Q: What stands out at this site on L-threonylcarbamoyladenylate synthase from Mycoplasmatota?

A: A hydrophobic isoleucine in an otherwise polar loop, between a glutamine and two lysines. All structures and effects here come from computation, not experiment.

Q: The target sequence is: MEIYEIFHIEKIAFLLKKNYACILETDTQLGLISHDANLLYELKKRPQIKKIVTFVSDKNAVKTDHQLFLELTKKFWPGALTLILDGISYRMPDHKQLLKILHKTGPIFSTSANLHGEKPFNKVIDYQTVSHFQNYRNRLFLVNGCAKTRLPSTVFNVNNGIISRKGLLYHELIAFLNLMKIKYVYQEK

The starting design, a 64-residue minibinder, is: MELDLKGLSFAEIIEQQRQYGLQMLREFKERMAAGDKPTKQDADDISDAIDFFTSAELDELLRQ

K6E/F53M: keep or toss, binding-wise?

A: Toss; predicted binding worsens sharply. Binder Lys6 originally grazes target Asn38, and the backbone of binder Phe53 hydrogen-bonds to target Asn160. The variant has no reliable pose, and neither substitution can be singled out.

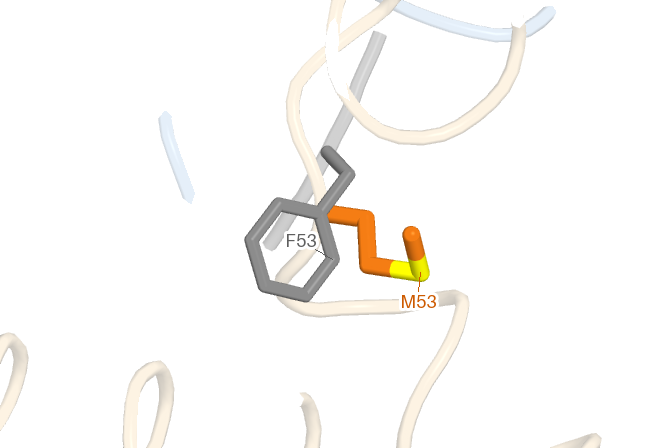
F53M overlaid on the earlier pose, with old side chains gray and new ones orange; target residues, blue elsewhere, are too distant to appear. The close-ups each come from a single predicted structure, whose polar contacts are dashed; only those that persist from model to model count as bonds in the text.

Q: I'm tempted to drop L5F/F10P. Would that mean missing a better binder?

A: Yes, keep it; predicted binding improves, making it the running best. In the binder's opening loop, Phe5 retains leucine's packing against target Tyr41 and Gln48 and adds Ala37, plausibly because the ring covers more surface. Its backbone hydrogen bond switches from target Gln48 to Asn38 as the pose shifts. In the first helix, Pro10 still meets target Ile88 and Phe109 but gives up Ile52. Either substitution could be responsible.

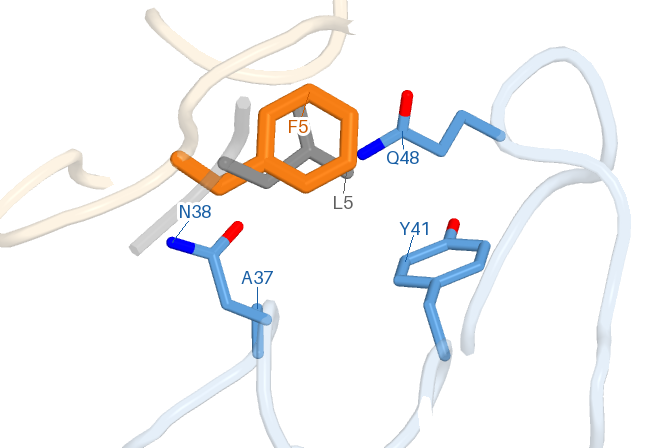
L5F, with the binders overlaid, beside target Ala37, Asn38, Tyr41 and Gln48.

Q: Is binding preserved in the L3N/F5P/D48L variant?

A: No, it's predicted to fall steeply, with no dependable pose. Binder Leu3 and Phe5 previously lie against target Gln48, while Asp48, in the binder's second helix, forms salt bridges with target Lys50 and Lys189. Losing either the packing or the charge pairing could matter.

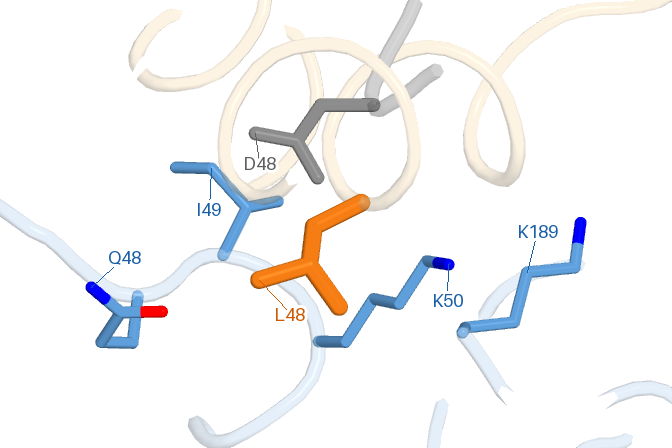
D48L near target Ile49, Lys50 and Lys189.

Q: True or false: with E2H/A49W/F52V, the binder no longer binds as well as the running best.

A: True, it's expected to bind less well. Binder positions 2 and 49 only skim the target before and after, even with a bulky tryptophan. In the second helix, Phe52 rests against target Ile49 and Lys51, whereas valine reaches only Ile49. That lost coverage may contribute.

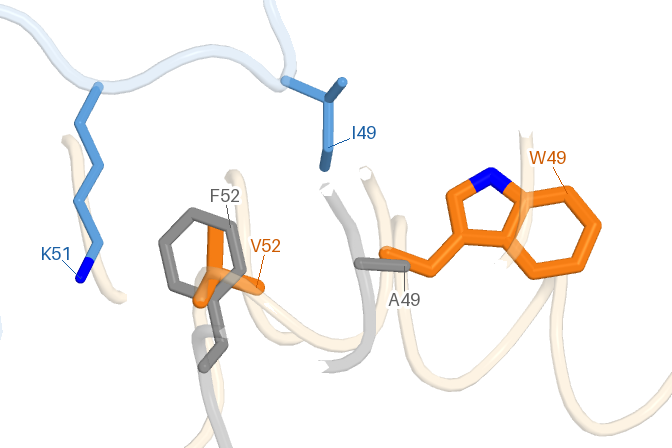
F52V and A49W near target Ile49 and Lys51.

Q: F53Q/E57D: keep or toss?

A: Toss; modelled binding is much worse. Neither binder position has a steady contact beforehand, and Gln53 merely brushes target Asp86 and Gly87. The pose shifts, and the binder's opening loop loses hydrogen bonds to target Asn38, but the local contacts don't explain why.

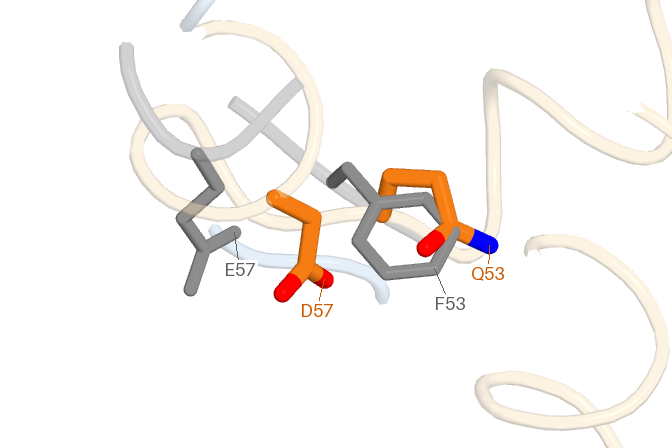
F53Q and E57D, with the binders overlaid and no target residue in range.

Q: Would dropping P10D/D51G/F52M mean missing a better binder?

A: No, drop it; predicted binding declines drastically and the pose becomes uncertain. Binder Pro10 exchanges a nonpolar ring for a charge beside hydrophobic target Ile88 and Phe109. Binder Asp51 surrenders the carboxylate that pairs with target Lys189, and Phe52 loses its aromatic ring. Any of these could hurt.

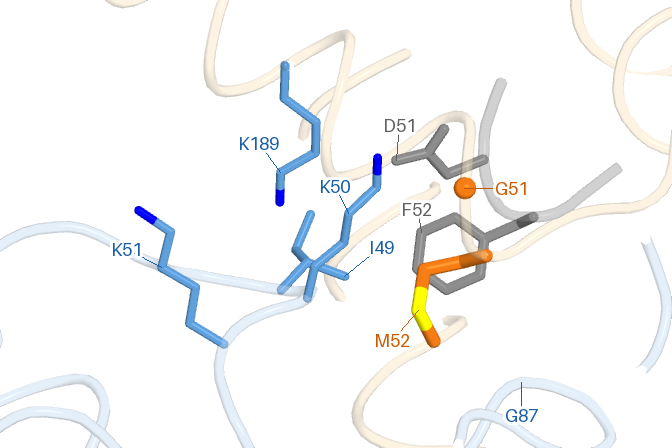
F52M and D51G near target Ile49, Lys51 and Lys189.

Q: Does binding survive F5L/I14N/M24V?

A: It's greatly reduced in the prediction. Of phenylalanine's partners, binder Leu5 retains only target Tyr41. In the first helix, Val24 loses methionine's contact with target Ile49. Binder Asn14 keeps touching target Gly87 and adds Ile88 and a hydrogen bond to the Asp86 backbone, which apparently cannot compensate.

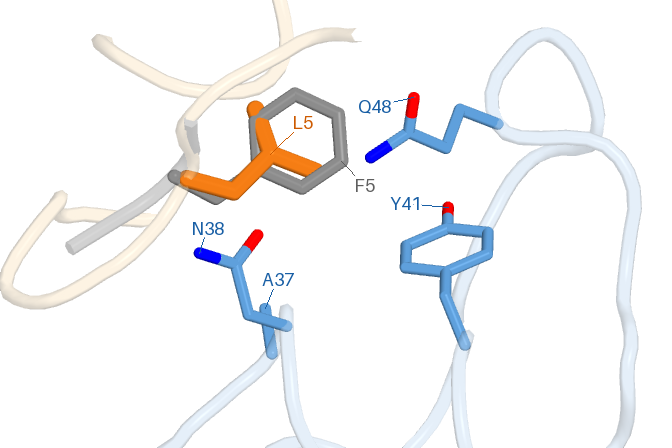
F5L beside target Ala37, Asn38, Tyr41 and Gln48.

Q: True or false: F52A binds less well than the running best.

A: True, according to the prediction. Binder Phe52 covers target Ile49 and Lys51, while alanine hardly reaches Lys51. This lone substitution suggests that the position needs bulk, probably to meet the isoleucine and the lysine's hydrocarbon stem.

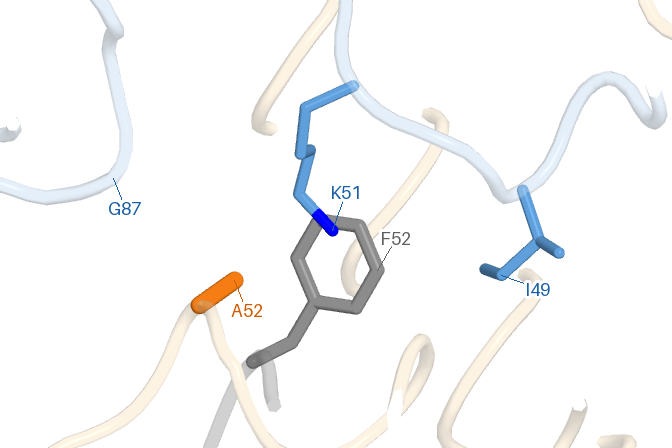
F52A near target Ile49, Lys51 and Gly87.

Q: I14A/D36E/F53Q: keep or toss?

A: Keep; computed binding improves, and this becomes the running best. Binder Ile14 sits against target Gly87, whereas alanine only grazes that loop. Binder positions 36 and 53 have no steady contact before or after. Elsewhere, binder Asp51 gains a salt bridge to target Lys51, and Pro10 trades target Ile88 for Thr54. The smaller residue may let the binder settle differently, but the credit is unresolved. F53Q evidently isn't harmful in every combination.

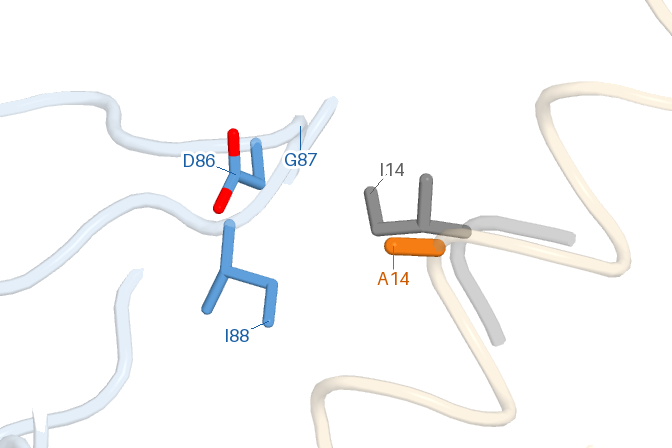
I14A beside target Asp86, Gly87 and Ile88.

Q: I'm tempted to drop F5T. Would I miss a better binder?

A: No; predicted binding declines severely, leaving no trustworthy pose. Binder Phe5 spans target Ala37, Tyr41 and Gln48, and a short, polar threonine probably cannot cover that patch.

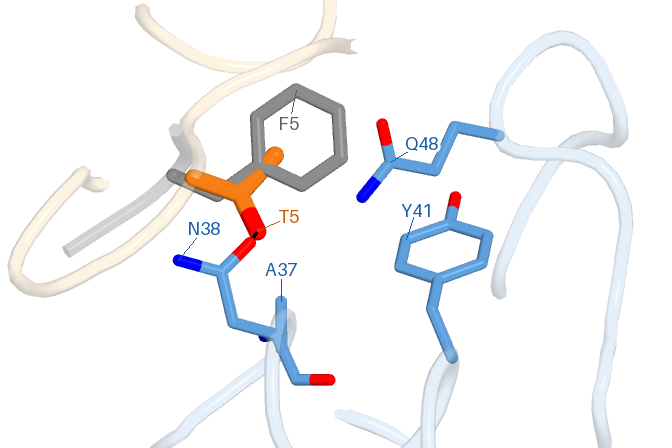
F5T beside target Ala37, Asn38, Tyr41 and Gln48.

Q: Is binding preserved with D44E?

A: Yes, essentially preserved in the model, so the running best stands. This position in the binder's second helix keeps its charge and has no steady target contact with either side chain.

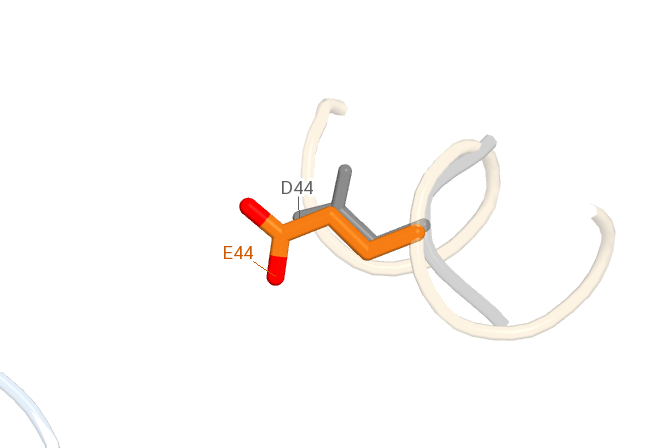
D44E, with no target residue close enough to show.

Q: True or false: with K6I, the binder falls behind the running best.

A: True, it's predicted to bind far less well. Lysine and isoleucine at this binder loop position both just brush target Asn38, so the contacts don't account for the drop.

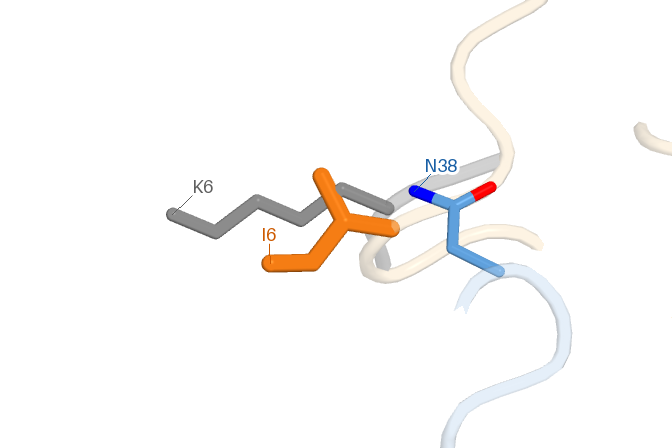
K6I near target Asn38.

Q: I13A/D45Y/F52Y: keep or toss?

A: Either. Predicted binding is about the same, and the running best is unchanged. Binder Ala13 loses isoleucine's contact with target Phe109, while Tyr45 lies against target Pro47 and Ile49, where aspartate made little contact. Binder Tyr52 keeps packing against target Ile49 and Lys51, loses Gly87, and hydrogen-bonds to the Ile49 backbone. Gains and losses may cancel.

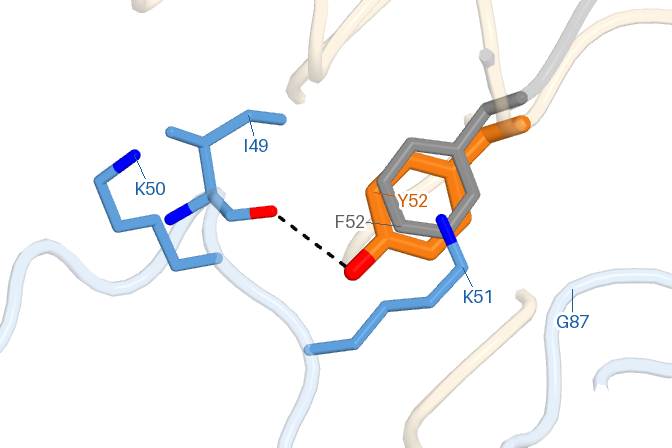
F52Y near target Ile49, Lys50, Lys51 and Gly87.

Q: If I drop M24L, do I miss a better binder?

A: Yes, keep it; it's predicted to bind better and becomes the running best. Both side chains at binder position 24 meet target Ile49, but the less flexible leucine may fit more snugly. Binder Pro10 also returns from target Thr54 to Ile88, and Asp51 gains a backbone hydrogen bond with target Lys51, although binder Phe52 leaves Ile49.

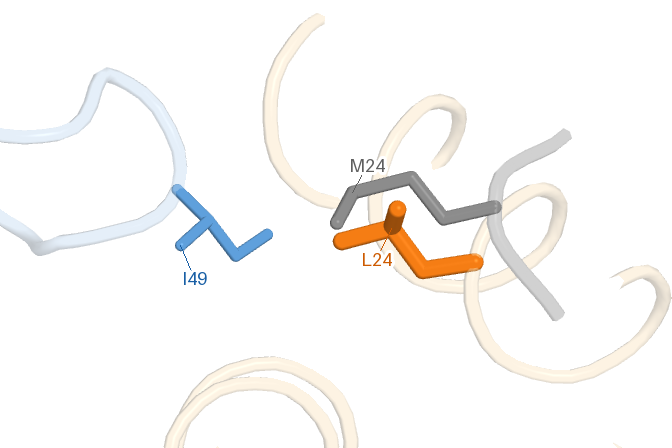
M24L beside target Ile49.

Q: Is binding preserved in E2D/D51E/F52Y?

A: No, the modelled binding is reduced. Binder Asp51 pairs with target Lys51 and hydrogen-bonds to Asn157 and Asn160. The longer glutamate pairs with target Lys51 and Lys189 but loses both asparagines. Binder Tyr52 again bonds to the target's Ile49 backbone, and position 2 stays peripheral. The missing hydrogen bonds are a plausible cause, though not an isolated one.

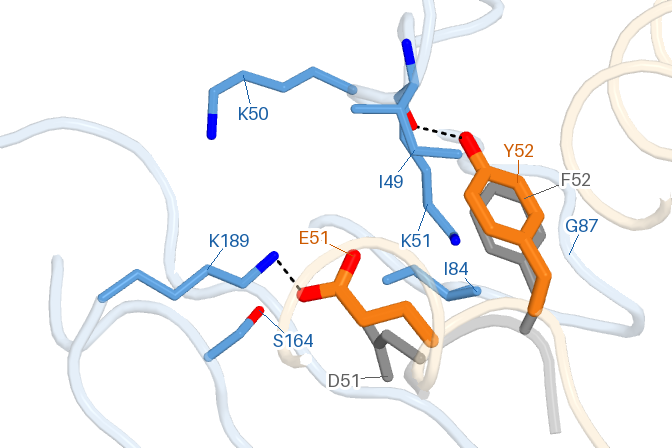
D51E and F52Y near target Ile49, Lys51 and Lys189.

Q: True or false: F5Y/Y20F/D51Q no longer matches the running best.

A: True; its computed binding is far weaker. Binder Tyr5 retains phenylalanine's contacts and adds a hydrogen bond to the target's Gln48 backbone, while Phe20 meets target Ile49 as tyrosine does. Neutral Gln51 loses the salt bridge to target Lys51 and the side-chain hydrogen bonds to Asn157 and Asn160, making it the likeliest of the three suspects.

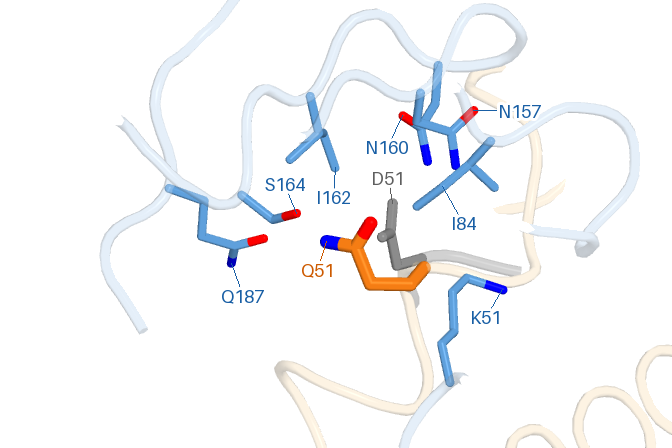
D51Q near target Lys51, Asn157 and Asn160.

Q: L3S: keep or toss?

A: Toss; predicted binding worsens greatly. Binder Leu3 holds target Gln48 through packing and a backbone hydrogen bond. Serine instead touches target Tyr41 and hydrogen-bonds to Asn38, a partner that binder Asp4 loses. The leucine probably helps keep this loop in position.

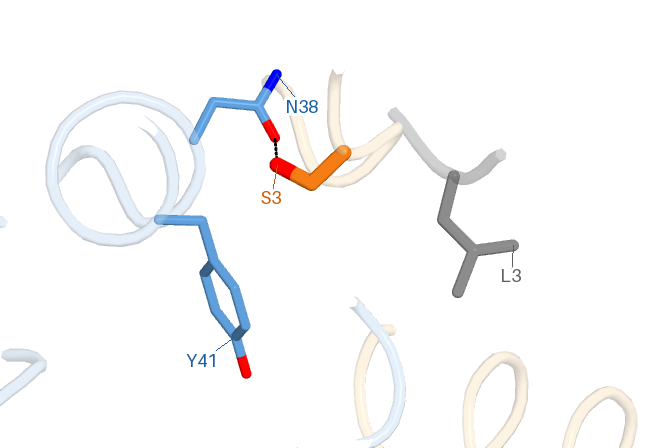
L3S, with the binders overlaid, near target Asn38 and Tyr41.

Q: Would leaving out S55D mean missing a better binder?

A: No, it's expected to bind about the same. Ser55, in the binder's third helix, shares a backbone hydrogen bond with target Asn159, while aspartate has no steady contact. Binder Asp51 also loses backbone bonds, but new packing against target Ile49 may offset that.

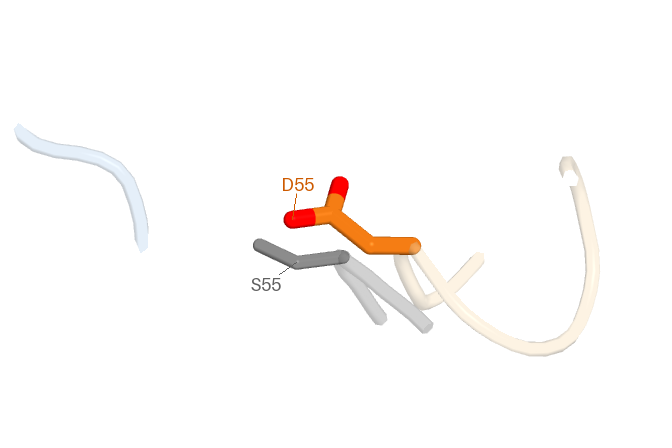
S55D, with the binders overlaid and no target residue in range.

Q: Which design is best overall?

A: The one carrying L5F/F10P/I14A/M24L/D36E/F53Q, with a confidently modelled interface and far better predicted binding than the start.

Its sequence is: MELDFKGLSPAEIAEQQRQYGLQLLREFKERMAAGEKPTKQDADDISDAIDFQTSAELDELLRQ

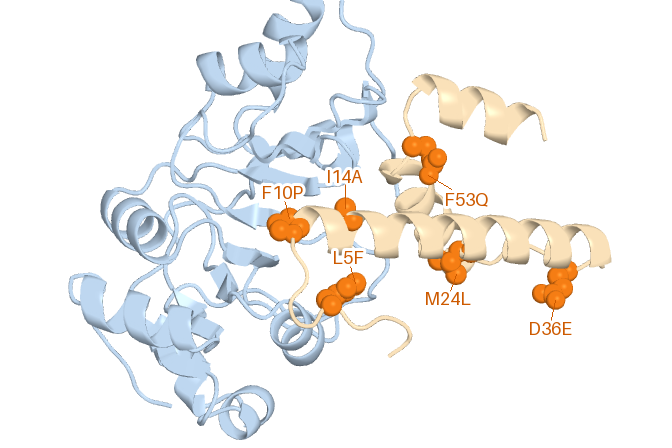
The final complex, with the target pale blue, the binder pale orange and side chains that differ from the start as orange spheres.

Q: So what does this target want from a binder?

A: The predictions favor nonpolar packing alongside well-placed acids. In the binder's opening loop, they favor Leu3 against target Gln48 and Phe5 across target Ala37, Tyr41 and Gln48, along with Lys6 for reasons that remain unclear. Binder Leu24 suits target Ile49, and an aromatic ring at binder position 52 suits target Lys51. Binder Asp51 appears to have the right length and charge for target Lys51, Asn157 and Asn160, while binder Asp48 pairs with target Lys50 and Lys189, though neither acid is changed alone.

The best model also has binder Pro10 against target Ile88 and Phe109, Gln17 hydrogen-bonding to target Tyr41 and the Gln48 and Lys50 backbones, and Tyr20 against target Ile49. Binder positions 44 and 55 tolerate the acids tried. The predictions argue against small polar residues at binder positions 3 and 5, isoleucine at 6, a small side chain at 52 and, more tentatively, lengthening or neutralizing Asp51.